Shaping a minibinder against GrpE

How does a small protein cover an oily surface without stranding the charges beside it? That is the problem posed by this site on GrpE, a molecular chaperone from Cyanophyceae, where helices present leucines and isoleucines alongside glutamates and an arginine. Every structure and binding outcome here comes from computation, not experiment.

Target sequence: MINYQISSEEREQLKQVISTLLKTEYTLRQNLREQEKEHQASNEQLYLETLEIFDALETLRFVLAENPEIKESGLQRLPKSLASIEKKLLGMLEKRGVKSIIFTESQPNFEFCRVVDREIKDDIEEQTITKVVRQGFELDNQVLRPIEVITSKKSSSN

Starting binder sequence: GDDSDNEKKIRFLRYLARLIRKVLKTIRRIKKRFDDGDIKKVLKALDDFFEELLDEVEDALEEALDDGGDGGDDDDDRVRRRRRRRRRRRRRR

Predicted complex (target, then binder):
Amino acid sequence: MINYQISSEEREQLKQVISTLLKTEYTLRQNLREQEKEHQASNEQLYLETLEIFDALETLRFVLAENPEIKESGLQRLPKSLASIEKKLLGMLEKRGVKSIIFTESQPNFEFCRVVDREIKDDIEEQTITKVVRQGFELDNQVLRPIEVITSKKSSSN
Amino acid sequence: GDDSDNEKKIRFLRYLARLIRKVLKTIRRIKKRFDDGDIKKVLKALDDFFEELLDEVEDALEEALDDGGDGGDDDDDRVRRRRRRRRRRRRRR
């Protein structure tokens, strides 16, 4: 039976190599976690910026509906595909887990809504949603951005 | 009157142009940050759409400014028509 004994110097060198490898593994693992966090935050920011394009498409649709005489300025040739290109953008977002928030209640739920302004409406209950200013979206069933709304208030509240 | 309506149209067209330019800037900034070819195709289609819309808005704005103008130089009117044709040709290539 051959028995190999590691010298004191060889044992110390092995301990240092193992220690270095363990420290390196720990550092690489921590760096990977930080990269994953940064990648996630960067993707969320990227989707928020992409939704600015959707907001512009929605704004354009409303502006054209409110100003029918503007069609006489040559804008009557706007592509028939306005709704189609908006649908393509929403479809692309949905494939990545970005979905619009569907909210049908008359009063805001602050989990899903942010009140950005209030207007006087004496004929309805206070804090009733009167207008959706900006659509809200979820990413993987968590709120990415809330629905922005205007709510009612009574004229005598001050 | 008609002059007041034309001034409202000019202000509205300038607002649209600013909105479209801001959107185009956003599209081009985020396009560089995506690696996915499908997303880039959608962003390209959006860029093409807003570029065409900006051209139409700018053409309408030039016409509104000419209609609101007095009897300016006829040479300027001819130069403006040539510039419009050159821009459309380059973008269609």
């Amino acid at each position: 039976m051959i028995n190999y004994q590691i010298s004191s110097e060889e044992r110390e060198q092995l301990k240092q190599v193992i220690s270095t490898l363990l420290k390196t593994e720990y550092t690489l693992r921590q760096n990977l976690r930080e990269q994953e966090k940064e990648h996630q935050a960067s993707n969320e920011q990227l989707y928020l910026e992409t939704l600015e394009i959707f907001d512009a498409l929605e704004t354009l649709r409303f502006v054209l509906a409110e100003n029918p005489e503007i069609k006489e300025s040559g804008l009557q040739r706007l592509p028939k595909s306005l709704a189609s290109i908006e649908k393509k953008l929403l479809g692309m977002l949905e494939k990545r887990g970005v979905k619009s928030i569907i909210f049908t209640e008359s009063q805001p739920n602050f989990e899903f809504c942010r009140v950005v302004d209030r207007e006087i409406k004496d004929d309805i209950e206070e804090q009733t949603i009167t207008k959706v200013v900006r659509q809200g979206f979820e990413l993987d069933n968590q709120v990415l951005r809330p629905i922005e709304v205007i709510t009612s208030k009574k004229s005598s509240s001050n | 009157g008609d002059d007041s309506d034309n001034e409202k149209k000019i202000r509205f067209l300038r607002y649209l142009a600013r909105l479209i330019r801001k959107v185009l800037k956003t599209i081009r900034r985020i396009k560089k940050r995506f690696d996915d070819g499908d997303i880039k195709k959608v962003l390209k289609a959006l860029d093409d759409f807003f570029e065409e819309l900006l051209d139409e808005v700018e053409d309408a704005l030039e016409e509104a400014l000419d209609d609101g103008g007095d009897g300016g130089d006829d040479d300027d009117d001819r130069v403006r028509r040539r510039r419009r044709r050159r821009r459309r040709r380059r973008r269609r290539r």

The 93-residue binder meets the target with two helices and the loop between them. Each mutant is built on the running best, initially this starting design, and compared with it. All substitutions are in the binder.

1. Problem: Consider isoleucine in place of Leu16 and lysine in place of Val42. Do they raise, lower, or preserve predicted binding? Solution: They lower it sharply, and neither is kept. Leu16 only grazes the target's Val63 and Leu75, while Val42 rests against its Met92. The mutant cannot be placed reliably on the target, so its contacts offer no explanation.

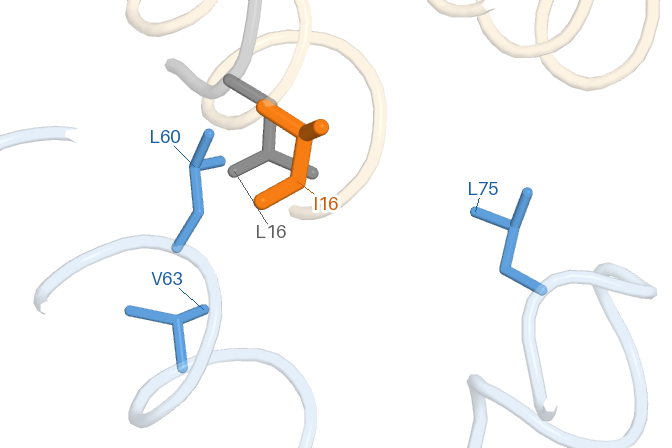
Isoleucine in place of Leu16 near the target's Leu60, Val63 and Leu75, with the old side chain gray, the new one orange and target residues blue. Dashes in these pictures mark polar contacts in a single prediction; the text counts only contacts that most of the models share.

2. Problem: Verdict on methionine in place of Lys9 and asparagine in place of Leu43? Solution: Predicted to be detrimental, so both are dropped. Met9 lies against the target's Glu69 and Ser73, where lysine only brushes Ser73. Asn43 loses leucine's faint contact with the target's Ile53. Asparagine is polar and a poor helix former, which may outweigh the added contact.

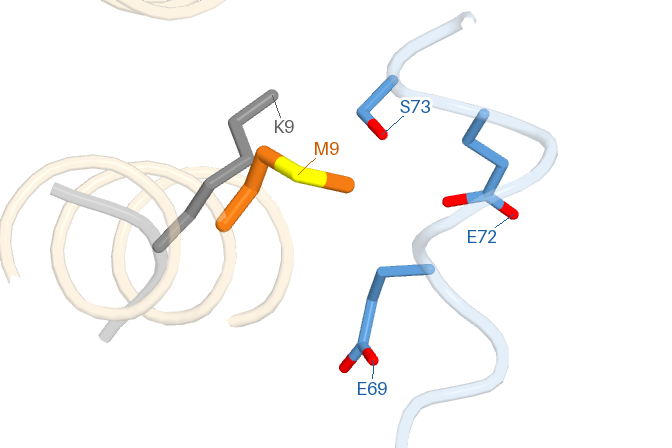
Methionine in place of Lys9, with the target's Glu69, Glu72 and Ser73.

3. Problem: If I introduce isoleucine in place of Val23 and valine in place of Leu53, does predicted binding go down? Solution: No, it goes up, and this mutant becomes the running best. Position 23 still meets the target's Ala56, and position 53 its Leu78. One hydrophobic side chain grows and the other shrinks, perhaps improving the fit, but the unchanged partners do not reveal which matters.

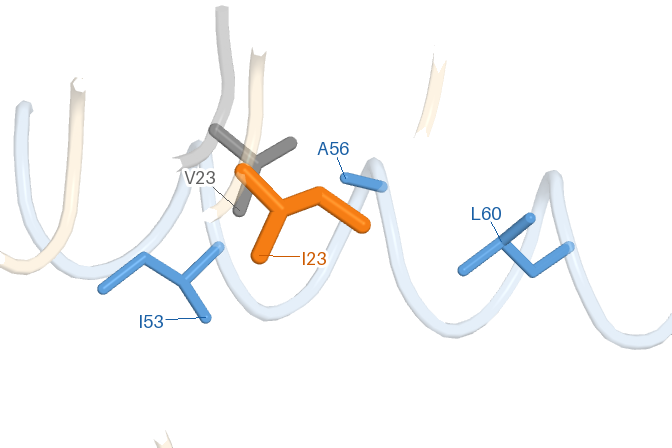
Isoleucine in place of Val23, with the target's Ile53, Ala56 and Leu60.

4. Problem: Consider valine in place of both Ile27 and Ile30. Is predicted binding raised, lowered, or preserved? Solution: Raised, and both valines join the running best. Both still touch the target's Ile53, and Val30 keeps the target's Glu49 and Thr50 while releasing its Leu46. Elsewhere, binder residues Phe34, Val42 and Leu46 gain the target's Arg96, Leu89 and Leu57, respectively, although binder Phe12 loses the target's Val63. Smaller side chains may let the helices settle closer.

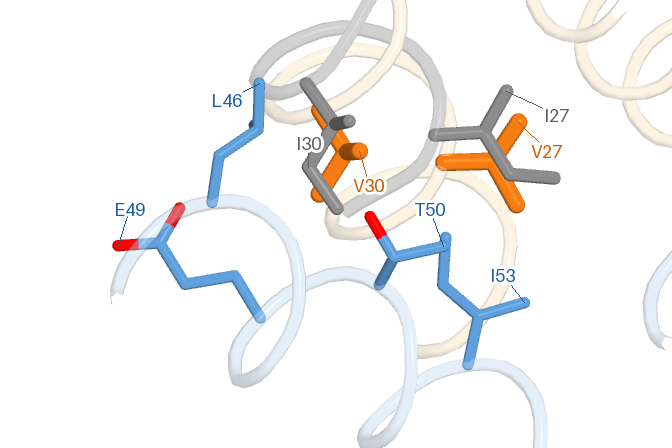
Valine in place of Ile30 and Ile27, with the target's Leu46, Glu49, Thr50 and Ile53.

5. Problem: Verdict on alanine in place of Leu13, glutamate in place of Asp38 and lysine in place of Val42? Solution: Strongly detrimental in the prediction, and none is kept. No new side chain holds a steady target contact. Leu13 and Asp38 have little to lose, but Val42 sits against the target's Lys88, Leu89 and Met92. Both mutants with Lys42 fare badly, suggesting that positive charge is unwelcome near the target's Lys88, though neither isolates it.

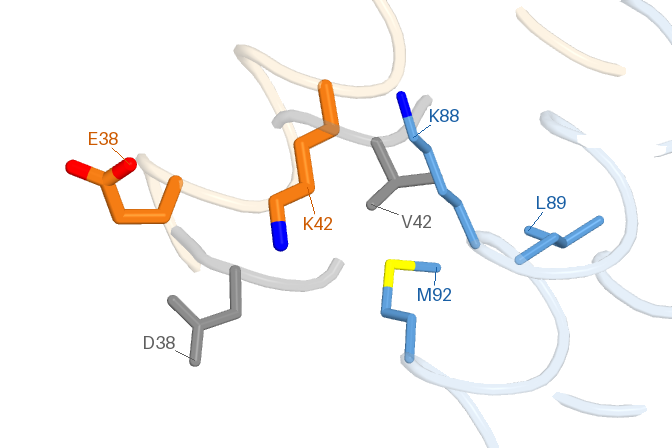
Lysine in place of Val42 and glutamate in place of Asp38, with the target's Lys88, Leu89 and Met92.

6. Problem: If I introduce glutamate in place of Phe34, phenylalanine in place of Asp38 and tyrosine in place of Ile39, does predicted binding go down? Solution: Yes, it drops steeply, and the running best stands. Phe34 covers the target's Leu46, Tyr47 and Arg96, whereas Glu34 only skims Leu46. Phe38 reaches the target's Met92, and Tyr39 trades its Leu93 for its Leu46. The rebuilt loop leaves the target's Tyr47 without a replacement partner, which may be part of the cost.

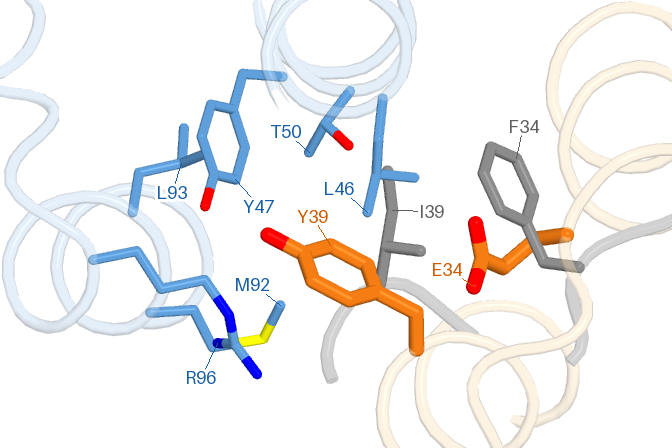
Tyrosine in place of Ile39 and glutamate in place of Phe34, with the old binder laid onto the new pose beside the target's Leu46, Tyr47, Thr50, Met92, Leu93 and Arg96.

7. Problem: Consider histidine in place of Leu13 and valine in place of Arg33. Do they raise, lower, or preserve predicted binding? Solution: They lower it greatly and are discarded. Arg33 lies along the target's Leu46 and forms a salt bridge with its Glu49. Short, uncharged valine loses the bridge and scarcely reaches Leu46. Position 13 is marginal before and after, making the lost arginine the likelier cause.

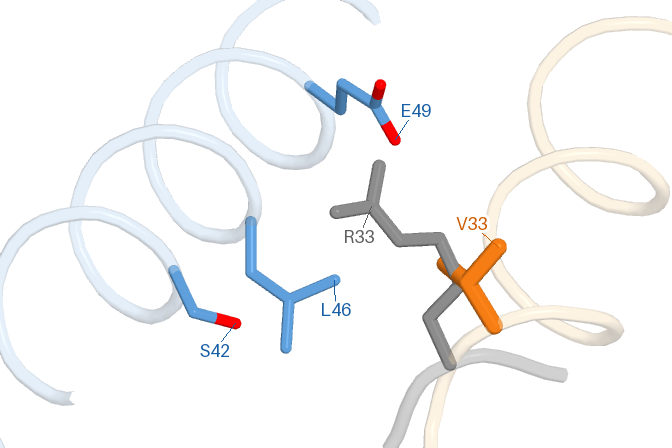
Valine in place of Arg33, with the target's Ser42, Leu46 and Glu49.

8. Problem: Verdict on glutamate in place of both Arg33 and Leu46, with methionine in place of Val53? Solution: Predicted to be detrimental, and none carries forward. Glu33 brings a negative charge close to the target's Glu49. The binder's Leu46 nestles among the target's Leu57, Ile85 and Leu89, but glutamate retains only Ile85. Met53 adds the target's Leu60, yet repulsion and a charge on an oily patch probably outweigh that gain.

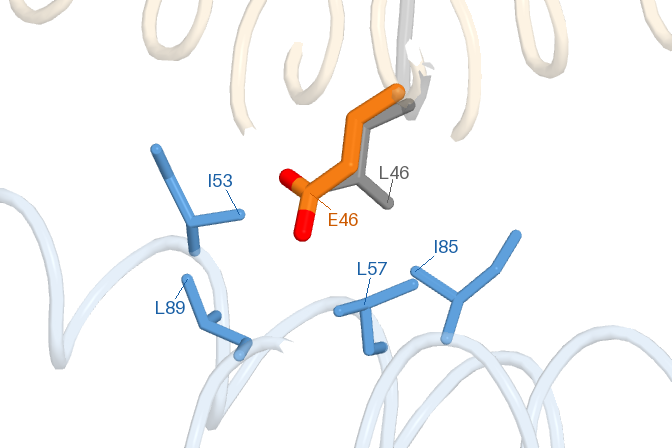
Glutamate in place of the binder's Leu46, with the target's Ile53, Leu57, Ile85 and Leu89.

9. Problem: If I introduce tyrosine in place of Phe12 and methionine in place of Glu56, does predicted binding go down? Solution: No, it holds about steady, and the running best is unchanged. Tyr12 keeps the target's Asn67 and Ile70, gives up its Glu69, and both touches its Val63 and hydrogen-bonds to that residue's backbone. Met56 meets the target's Gly74. Binder residues Lys9, Val30 and Phe34 each lose a contact, so gains and losses may cancel.

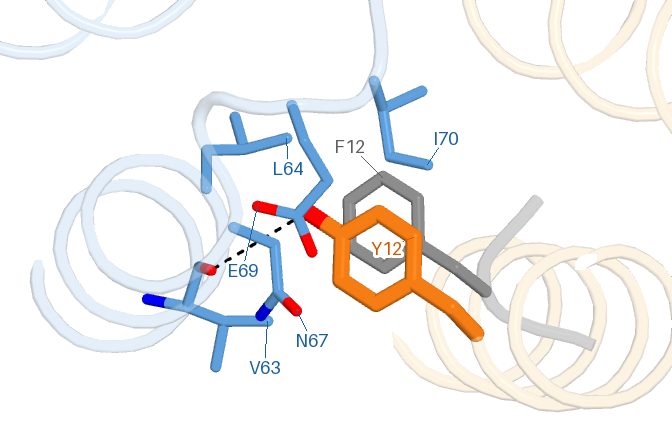
Tyrosine in place of Phe12, with the target's Val63, Leu64, Asn67, Glu69 and Ile70.

10. Problem: Consider valine in place of Phe34 and tryptophan in place of Phe50. Is predicted binding raised, lowered, or preserved? Solution: Lowered by a wide margin, so both are set aside. Phe50 fits among the target's Leu57, Leu60 and Leu82, where tryptophan may be too bulky, and valine offers less cover than Phe34 for the target's Leu46 and Tyr47. These are guesses, since the mutant yields no trustworthy arrangement.

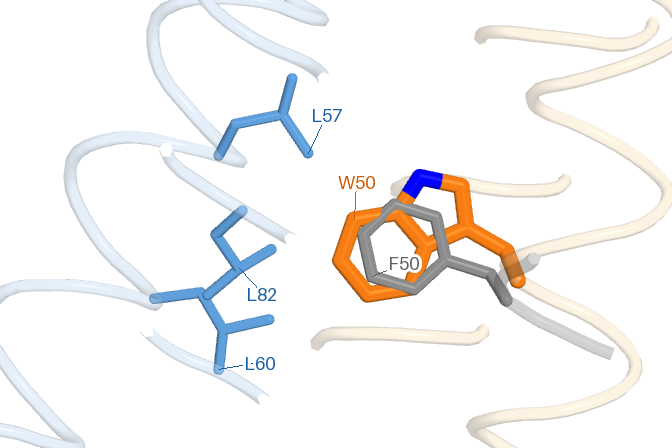
Tryptophan in place of Phe50, with the target's Leu57, Leu60 and Leu82.

11. Problem: Verdict on valine in place of Leu19, tyrosine in place of Arg33 and isoleucine in place of Val53? Solution: Predicted to be severely detrimental, and none is retained. Leu19 and Val53 touch the target's Leu60 and Leu78, respectively, but the mutant's placement is too uncertain to say what replaces those contacts. Tyrosine cannot form arginine's salt bridge with the target's Glu49, a plausible contributor.

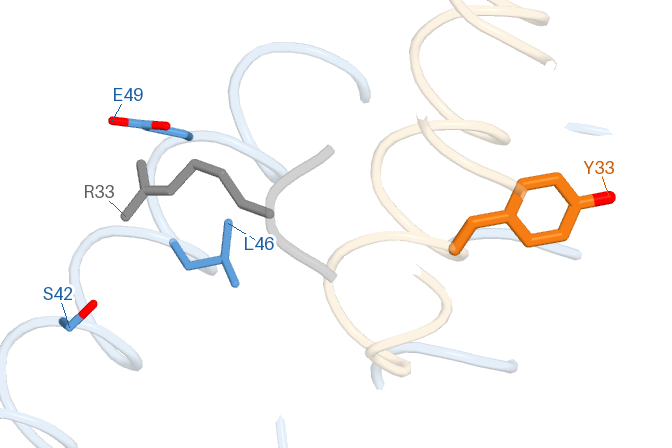
Tyrosine in place of Arg33, with the mutant laid onto the earlier design's pose beside the target's Ser42, Leu46 and Glu49.

12. Problem: If I introduce glutamate in place of Asp36 and histidine in place of Phe49, does predicted binding go down? Solution: Yes, it drops, and neither is kept. Glu36 fails to maintain aspartate's salt bridge with the target's Arg96. Phe49 spans the target's Leu78, Ser81, Leu82 and Ile85, while histidine holds only Ile85. A smaller, more polar ring probably suits this largely hydrophobic surface less well.

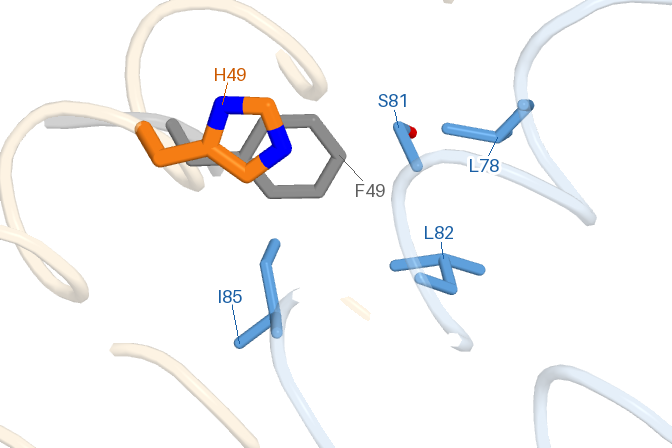
Histidine in place of Phe49, with the target's Leu78, Ser81, Leu82 and Ile85.

13. Problem: Consider valine in place of Leu19 and leucine in place of Ile20. Do they raise, lower, or preserve predicted binding? Solution: They lower it and are dropped. Leu19 leans on the target's Leu60, which the shorter valine hardly reaches, and position 20 only grazes it either way. The binder's Phe50 also loses that leucine, so poorer burial of Leu60 is a reasonable explanation.

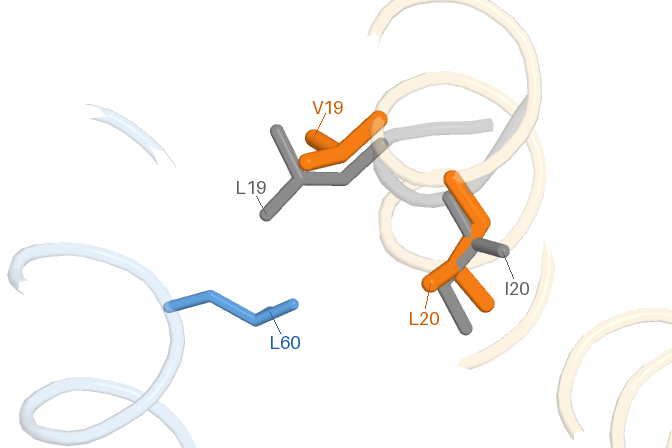
Valine in place of Leu19 and leucine in place of Ile20, with the target's Leu60.

14. Problem: Verdict on aspartate in place of Phe34, methionine in place of Asp38 and glutamate in place of Val42? Solution: Predicted to be beneficial, and all three enter the running best. Asp34 retains only the target's Leu46, but Met38 now lies against its Asn43, Leu46 and Tyr47 and makes a backbone hydrogen bond to its Arg96. Glu42 keeps only the target's Met92, and binder Asp36 loses its salt bridge. Methionine appears to inherit Phe34's job, which Phe38 does not do in mutant 6. Glutamate may also suit the nearby positive charges better than lysine, though no substitution can be credited alone.

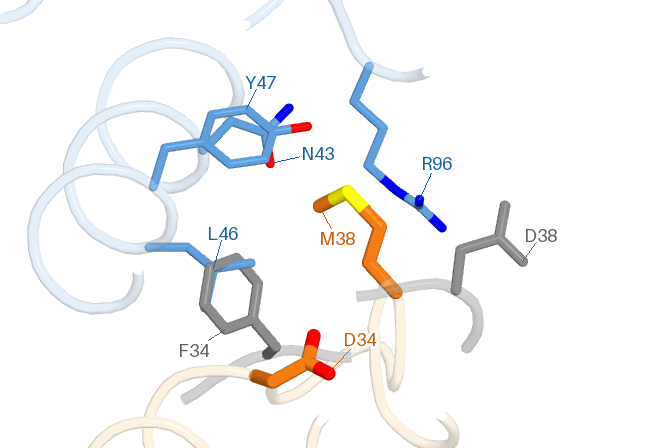
Methionine in place of Asp38 and aspartate in place of Phe34, with the old binder laid onto the new pose beside the target's Asn43, Leu46, Tyr47 and Arg96.

15. Problem: If I introduce histidine in place of Phe12, isoleucine in place of Leu19 and glutamate in place of Arg29, does predicted binding go down? Solution: Yes, it drops, and the running best stays. His12 hydrogen-bonds to the target's Asn67 and Glu69, and Ile19 adds the target's Ala56 to its Leu60 contact. However, Glu29 abandons arginine's salt bridge with the target's Glu52, and binder Lys9 loses its hydrogen bond to the backbone of the target's Glu72. Reversing a charge beside an acidic surface may cost more than the new contacts repay.

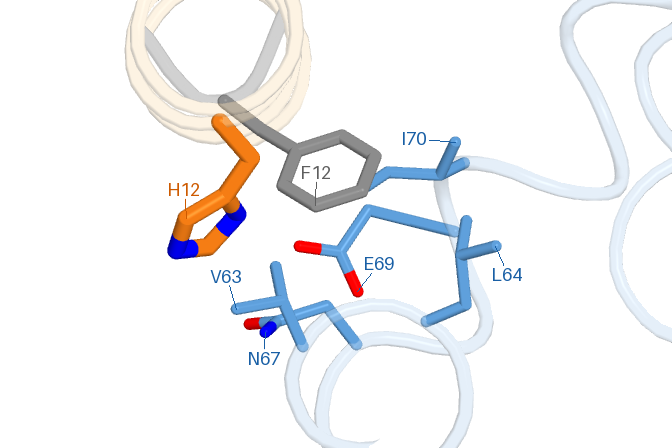
Histidine in place of Phe12, with the target's Val63, Leu64, Asn67, Glu69 and Ile70.

16. Problem: Consider alanine in place of Ile23 and arginine in place of Thr26. Is predicted binding raised, lowered, or preserved? Solution: Roughly preserved, and neither is adopted. Ile23 touches the target's Ala56 and Leu60, whereas alanine only brushes Ala56. Arg26 gives up threonine's contact with the target's Ile53 but forms a salt bridge with its Glu52. The new charge pair may offset the lost hydrophobic contact.

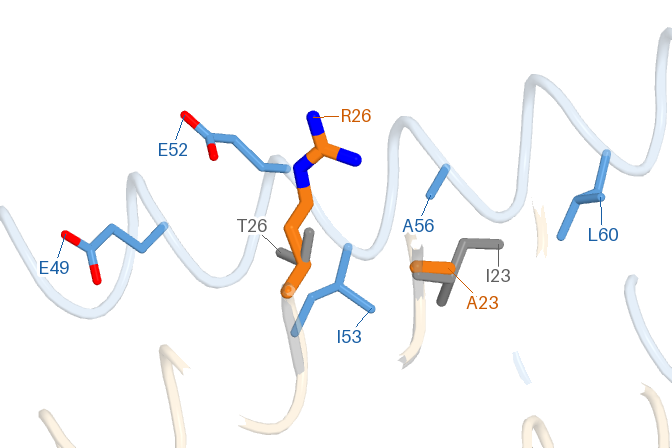
Arginine in place of Thr26 and alanine in place of Ile23, with the target's Glu49, Glu52, Ile53, Ala56 and Leu60.

The overall best is mutant 14, carrying Ile23, Val27, Val30, Asp34, Met38, Glu42 and Val53. It is predicted to bind far better than the starting design, with a confidently modelled interface.

Final binder sequence: GDDSDNEKKIRFLRYLARLIRKILKTVRRVKKRDDDGMIKKELKALDDFFEEVLDEVEDALEEALDDGGDGGDDDDDRVRRRRRRRRRRRRRR

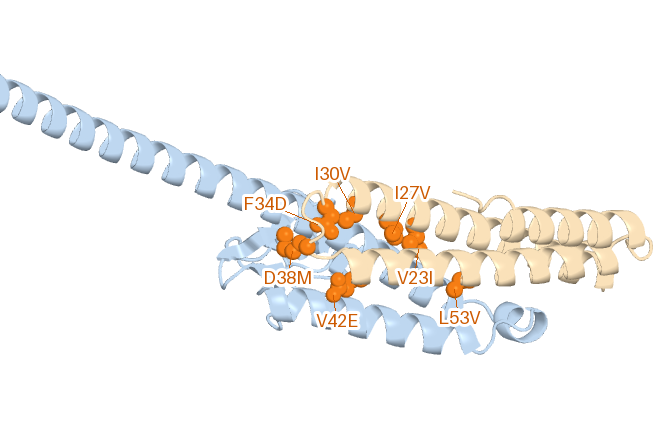
The whole final complex, with the target pale blue, the binder pale orange and side chains that differ from the start as orange spheres.

What does this target want? The predictions favor a hydrophobic face with carefully sized side chains. On the binder's first helix, that means leucine at 19 and isoleucine at 23 against the target's Leu60, and valines at 27 and 30 against its Ile53. On the second, it means leucine at 46, phenylalanines at 49 and 50, and valine at 53, together covering the target's Leu57, Leu78, Leu82 and Ile85. The loop does best with a hydrophobic side chain over the target's Leu46 and Tyr47, supplied by Phe34 or Met38, while Ile39 meets the target's Met92 and Arg96.

Along the edge, the predictions favor arginines at binder positions 29 and 33, facing the target's Glu52 and Glu49, and appear to accept phenylalanine or tyrosine at 12. They argue against replacing those arginines, putting lysine at 42, making 46 or 49 polar, shortening 19 or enlarging 50. Because the substitutions come in groups, these preferences remain inferences about each position.